# Nanobody design against a type II peptidyl carrier protein

The target is a type II peptidyl carrier protein from Streptomycetaceae.

Target sequence: MWDHKFETLLRDRLPGLDADAPLTEDLPLAAFGLDSMATVGLIVAIEEDYGTPLPDDAVTPANFITPGTVWELVSSLDGAGR

Starting nanobody (VHH) sequence: QVQLQESGGGLVQAGGSLRLSCAASGYTPRILKEGWYRQAPGKEREFVAAILWNGSTTYADSVKGRFTISRDNAKNTVYLQMNSLKPEDTAVYYCAAVVEEGNIFTVYWGQGTQVTVSS

In silico complex, binder last:
């Protein structure tokens, strides 16, 4: 579904998820340690990778509930305006 | 409401330096991230640098080693020290902050400050 770089980026912000536990599409990120600080750290990492700020309306906790919703956001940046 | 005001832009020769400031005012209950972005004419706004509330910093590859972001918490001010400036650094530089307000994130932008680097 997503690449290894995305998986590593997201796992780095989930201290509650064991390294051998699967990062599933519907995993509730907050239950595994994604707090407000970790969320904005993830936002900055995405902005660095894509070289552009996220749209203001994408900067919302709702986009960071699961790996699936984060991946949808990231995928939309690649395909936005194309 | 948070208000951001950039200053410190101007005209500088290539190889020169500038320091940008971004002062935050108003009600600021929890600023999670502050950053600098830039937009050259005819281009998309691009990421330059960010600082998180815990002091962690991140830079675009194009500015690493030349630009330094820092924060003075007593003054609610973020700085961007820009050294070894190049003509391709010419842009309007914007400060932005992500603030946690209740259970939402709000993004605030400054009005921008022009940086022009002549060859």

The site on the target is a largely helical surface running from S36 to P61. It combines hydrophobic residues, including M37, V40, I43, V44 and V59, with the hydroxyl groups of S36, T39 and T60 and the acidic side chains of E47, E48 and D56.

All structures and binding outcomes here are computed predictions, not experimental measurements. Residues are numbered sequentially along each chain, without an antibody numbering scheme. Every mutation is in the binder and is made on the best design so far. At first that is the starting nanobody, which has no reliable predicted placement on the target.

1. The binder is changed by L52Y in CDR2, and predicted binding is impaired. A branched aliphatic side chain gives way to a larger aromatic one bearing a hydroxyl. Neither version is placed on the target with confidence, so contacts cannot explain the loss. L52 stays.

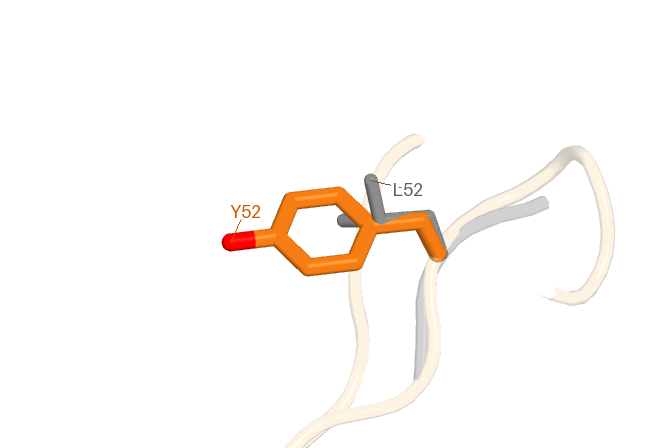
L52Y, with the old binder laid onto the new pose, the old side chain gray and the new one orange; target residues, otherwise blue, are too distant to be drawn. Throughout, dashed lines are the polar contacts of just the one model drawn; the text follows the consensus of the predictions, so the two can differ.

2. Consider V107Y in CDR3, which worsens predicted binding. Tyrosine needs much more room than valine and may be harder to accommodate, though the pose is too uncertain to show a clash. The mutation is dropped.

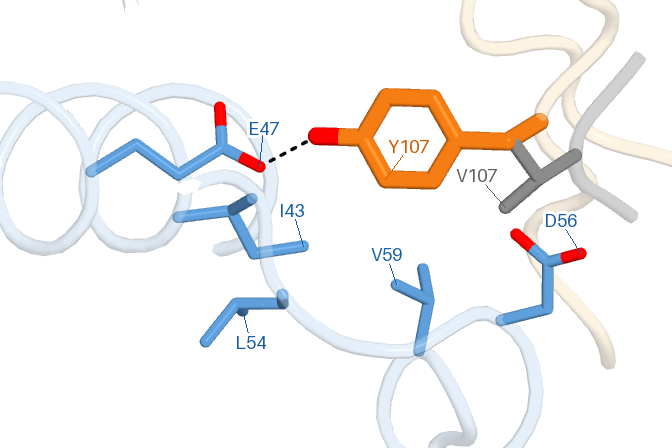
V107Y, with target residues I43, E47, L54, D56 and V59.

3. In the L32V variant, modelled recognition of the target is poorer. This CDR1 side chain remains hydrophobic but becomes shorter and branches closer to the backbone. Lost reach is a possible cause, with no dependable pose to confirm it. L32 is kept.

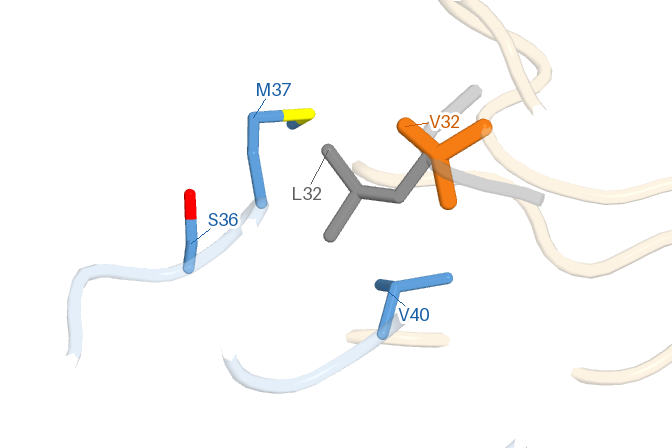
L32V, with target residues S36, M37 and V40.

4. Changing CDR3 by F105L has no net effect on predicted binding. Leucine preserves hydrophobic character without the aromatic ring. Since neither version docks convincingly, this is weak evidence that the ring is dispensable. The starting nanobody remains the best design so far.

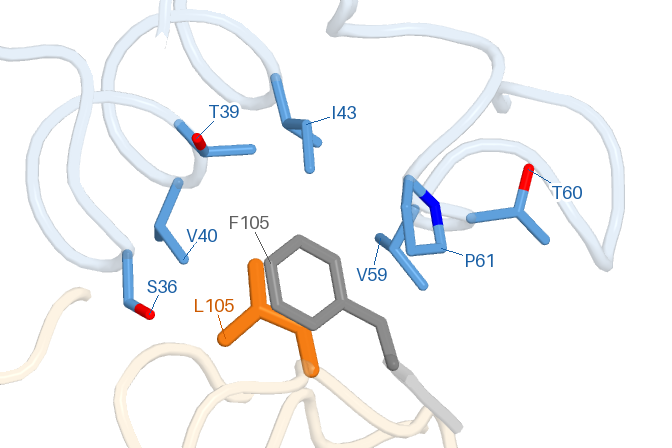
F105L, with target residues S36, T39, V40, I43, V59, T60 and P61.

5. Consider F105Y at the same position, which weakens computed binding. The only addition is a hydroxyl on the ring. Together with the neutral result for leucine, this suggests a preference for a nonpolar side chain, although the binding geometry is unresolved. F105 stays.

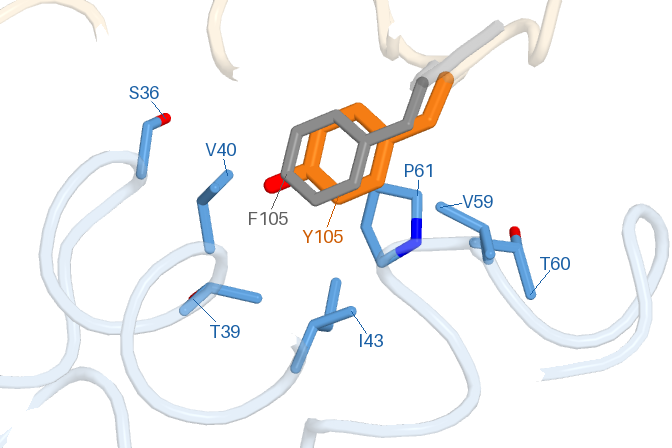
F105Y, with target residues S36, T39, V40, I43, V59, T60 and P61.

6. In the I104Y variant, predicted recognition is poorer. The mutation puts a broad aromatic ring in CDR3, directly beside the binder's F105. There are no trustworthy contacts before or after to account for the result, and the variant is set aside.

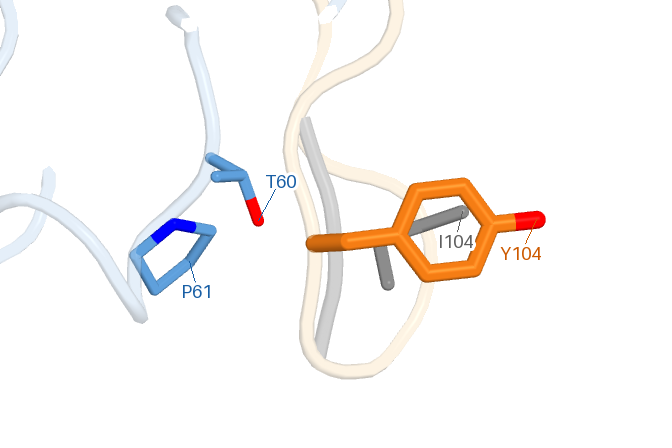
I104Y, with target residues T60 and P61.

7. The binder is changed by E100L and F105N together, and modelled binding suffers. CDR3 loses a negative charge at one position and exchanges a hydrophobic ring for a small polar amide at the other. The result fits a nonpolar preference at binder position 105, but the pose is uncertain and either mutation could be responsible. Neither is kept.

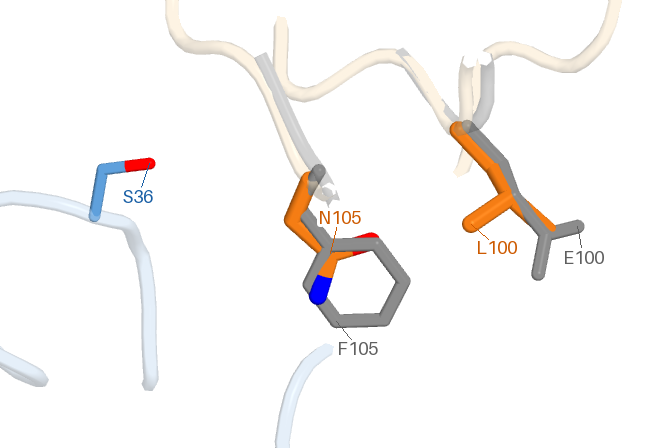
F105N and E100L, with the old binder laid onto the new pose and target residue S36 drawn.

8. Consider E100K with V107I, a CDR3 pair that lowers predicted binding. One reverses a charge, while the other slightly enlarges a hydrophobic side chain. Both variants that replace the binder's E100 fare worse, hinting that the glutamate is useful, but neither isolates it or yields a reliable pose. The starting sequence stands.

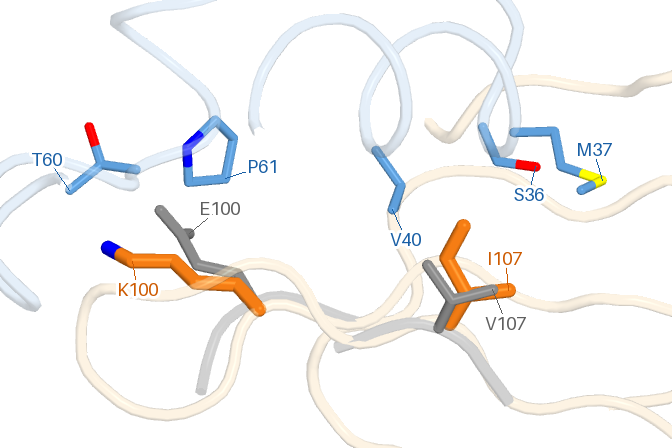
V107I and E100K, with the old binder laid onto the new pose and target residues S36, M37, V40, T60 and P61 drawn.

9. In the W53A variant, predicted recognition of the target is far better. The nanobody now adopts a well-defined pose, with A53 in CDR2 resting against the target's M37. Alanine offers only a methyl group, so that contact seems too modest to explain so large a gain. A more plausible inference is that the bulky tryptophan obstructs the approach to this helical surface, and removing it lets the rest of the binder settle into place. The W53A variant becomes the best design so far.

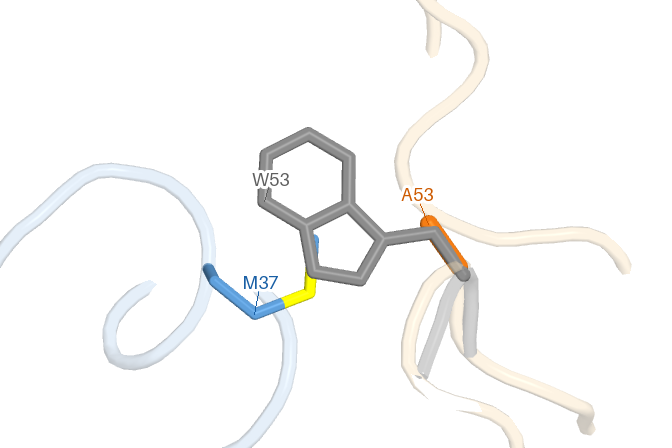
W53A, with target residue M37.

10. The binder is changed by V98I and N103G, both in CDR3, and predicted binding is enhanced. V98 lies against the target's V59, whereas I98, one carbon larger, keeps that contact and also reaches the target's V40 and I43. Binder residue 103 only grazes the target's P61, whether it is asparagine or glycine. Elsewhere, the binder's K33 gains packing against target V40 and loses its salt bridge to target E47. Fuller coverage of the hydrophobic patch is a likely explanation, but glycine may also ease the loop's conformation, and the two mutations are not tested separately. Both are carried forward with W53A.

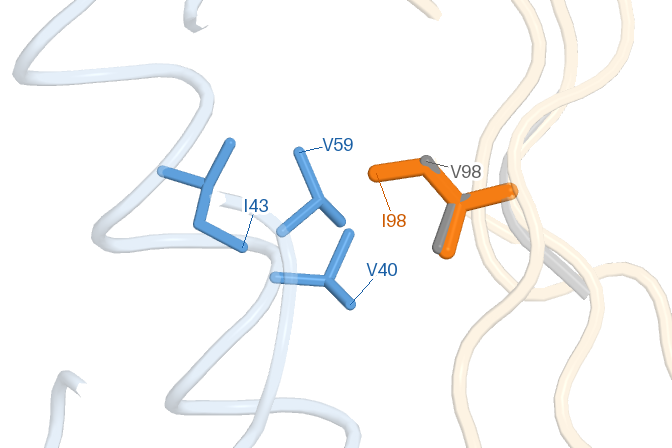
V98I, with target residues V40, I43 and V59.

11. Consider T58S in CDR2, which leaves predicted binding about where it is. Threonine sits against the target's V44 and E48, while serine, lacking the methyl group, makes only glancing contact with them. That packing appears to contribute little, since loosening it has no clear cost. The best design so far retains T58.

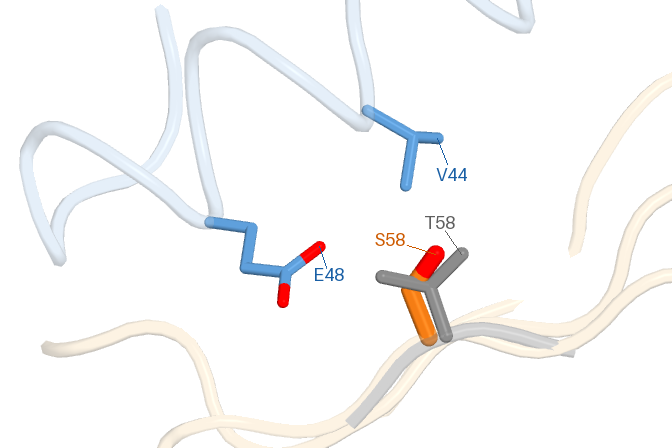
T58S, with target residues V44 and E48.

12. In the V107R variant, computed recognition is poorer. Valine at this CDR3 position packs against the target's D56 and V59. Arginine gives up those contacts for a salt bridge to target E47 and a hydrogen bond to the backbone of target L54, and the binder's F105 gains contact with target I43. The new polar bonds may not repay the cost of stripping water from a charged group and ordering a long side chain. As tyrosine also fares worse here, compact hydrophobic packing seems the better fit. V107 stays.

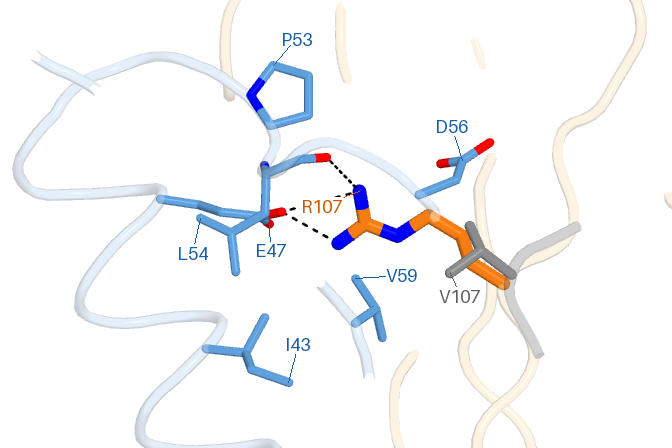
V107R, with target residues I43, E47, P53, L54, D56 and V59.

13. The binder is changed by A50I and A53V in CDR2, and what follows is a large loss of predicted binding. Binder residue 50 contacts the target's V44 both before and after. V53 presses against the target's M37, which A53 only brushes in the best design so far. Meanwhile, the binder's framework residue F47 loses its packing against target V44 and G51. Two electrostatic changes look favorable but do not rescue the variant: binder K33 regains its salt bridge to target E47, and binder D61 is no longer close to the similarly charged target E48. The added bulk may prop the framework away from the target, though the blame cannot be assigned to either mutation alone. Both alanines are kept.

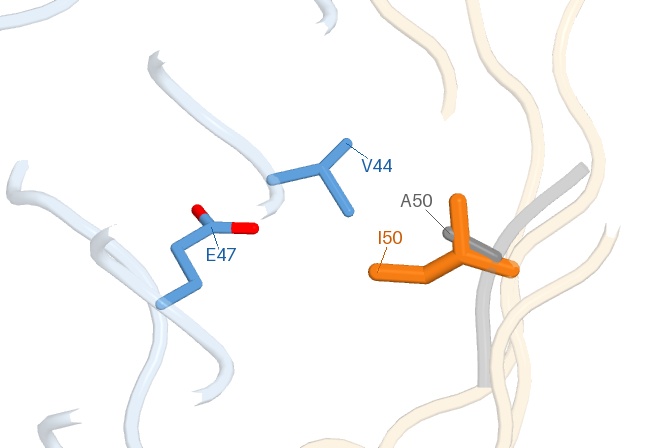
A50I, with target residues V44 and E47.

14. Consider I104E in CDR3, which improves predicted binding. Isoleucine has no consistent contact with the target, whereas glutamate forms a hydrogen bond to the target's T60. The gain plausibly comes from replacing an unused hydrophobic group with one that tolerates water and can accept a hydrogen bond. Tyrosine's poorer result here, albeit in the starting background, suggests that not every hydrogen-bonding side chain will serve. I104E joins the best design so far.

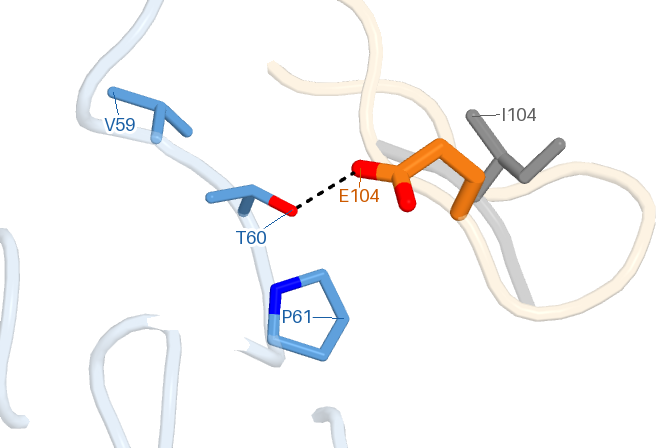
I104E, with target residues V59, T60 and P61.

15. In the N54D variant, modelled recognition is essentially unchanged. This CDR2 residue has only marginal contact with the target's M37 as either asparagine or aspartate. The two are similar in shape, and the new negative charge finds no partner on the target, which may explain the indifference. N54 is retained.

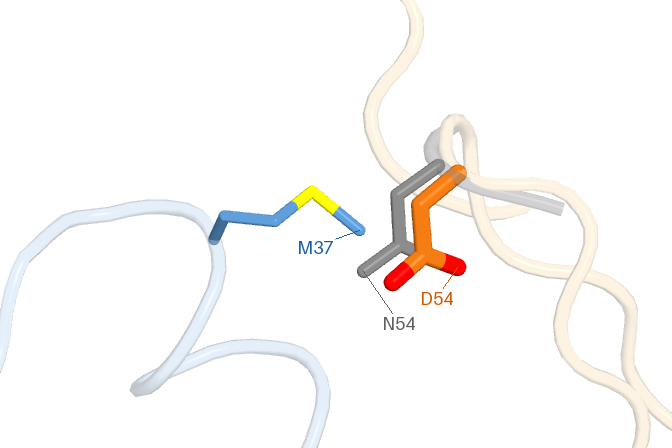
N54D, with target residue M37.

16. The binder is changed by T58S again, now with I104E present, and there is no net effect on predicted binding. As before, threonine's packing against the target's V44 and E48 fades to a light touch with serine. The repeat supports the inference that this methyl group matters little. T58 stays.

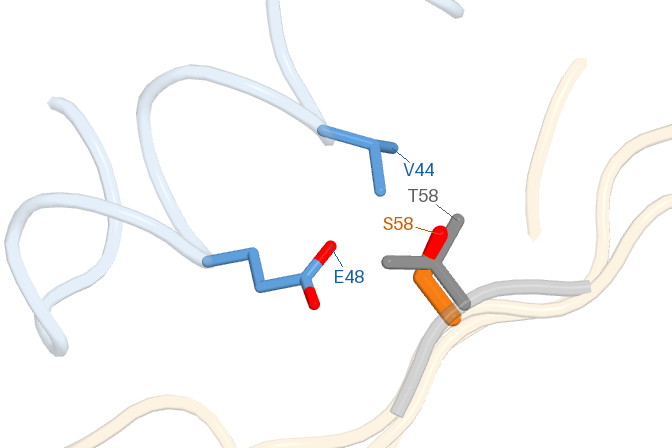
T58S, with target residues V44 and E48.

The best design overall is variant 14, which carries W53A, V98I, N103G and I104E. Its predicted binding is far better than that of the starting nanobody, and its interface is modelled with confidence.

Final sequence: QVQLQESGGGLVQAGGSLRLSCAASGYTPRILKEGWYRQAPGKEREFVAAILANGSTTYADSVKGRFTISRDNAKNTVYLQMNSLKPEDTAVYYCAAIVEEGGEFTVYWGQGTQVTVSS

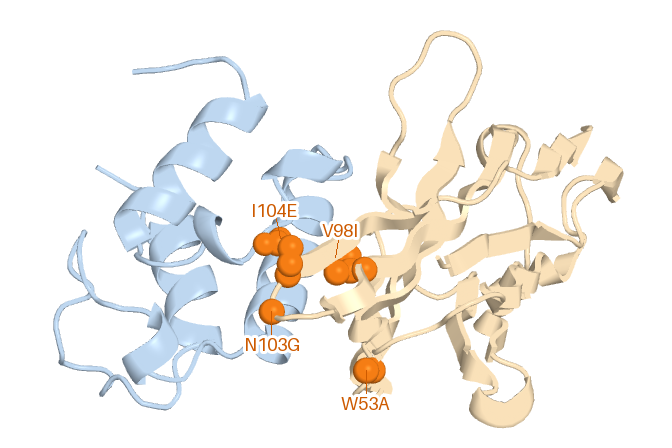
The whole final complex, with the target pale blue, the binder pale orange and the side chains that differ from the start as orange spheres.

For this target, the predictions favor a hydrophobic center that covers its helical surface closely. In CDR3, I98 meets target V40, I43 and V59, and F105 spreads over target S36, T39, V40 and V59 through P61. The binder's compact V107 lies against target D56 and V59. Binder leucines 32 and 52 cover target M37, while binder K33 packs against target V40 and V44. The framework takes part too: F47 lies on target V44, E47 and E48 and shares a backbone hydrogen bond with target G51, and the binder's Y37, R45 and W109 gather around target P53.

Around that center, the modelled interface uses polar groups with specific partners. Binder E104 hydrogen-bonds to target T60, binder E100 to target S36, binder Y37 to target E47 and binder W109 to target D56. Of these, only E104 is supported by a single-mutation comparison.

The predictions also favor a small side chain at binder position 53, where alanine gives the clearest gain, and possibly at 50. They argue against enlarging those two together, placing tyrosine or arginine at 107, or adding a salt bridge at the expense of hydrophobic packing. With less certainty, because the evidence comes from unresolved poses, they disfavor shortening L32, putting tyrosine at 52 or 104, and making position 105 more polar.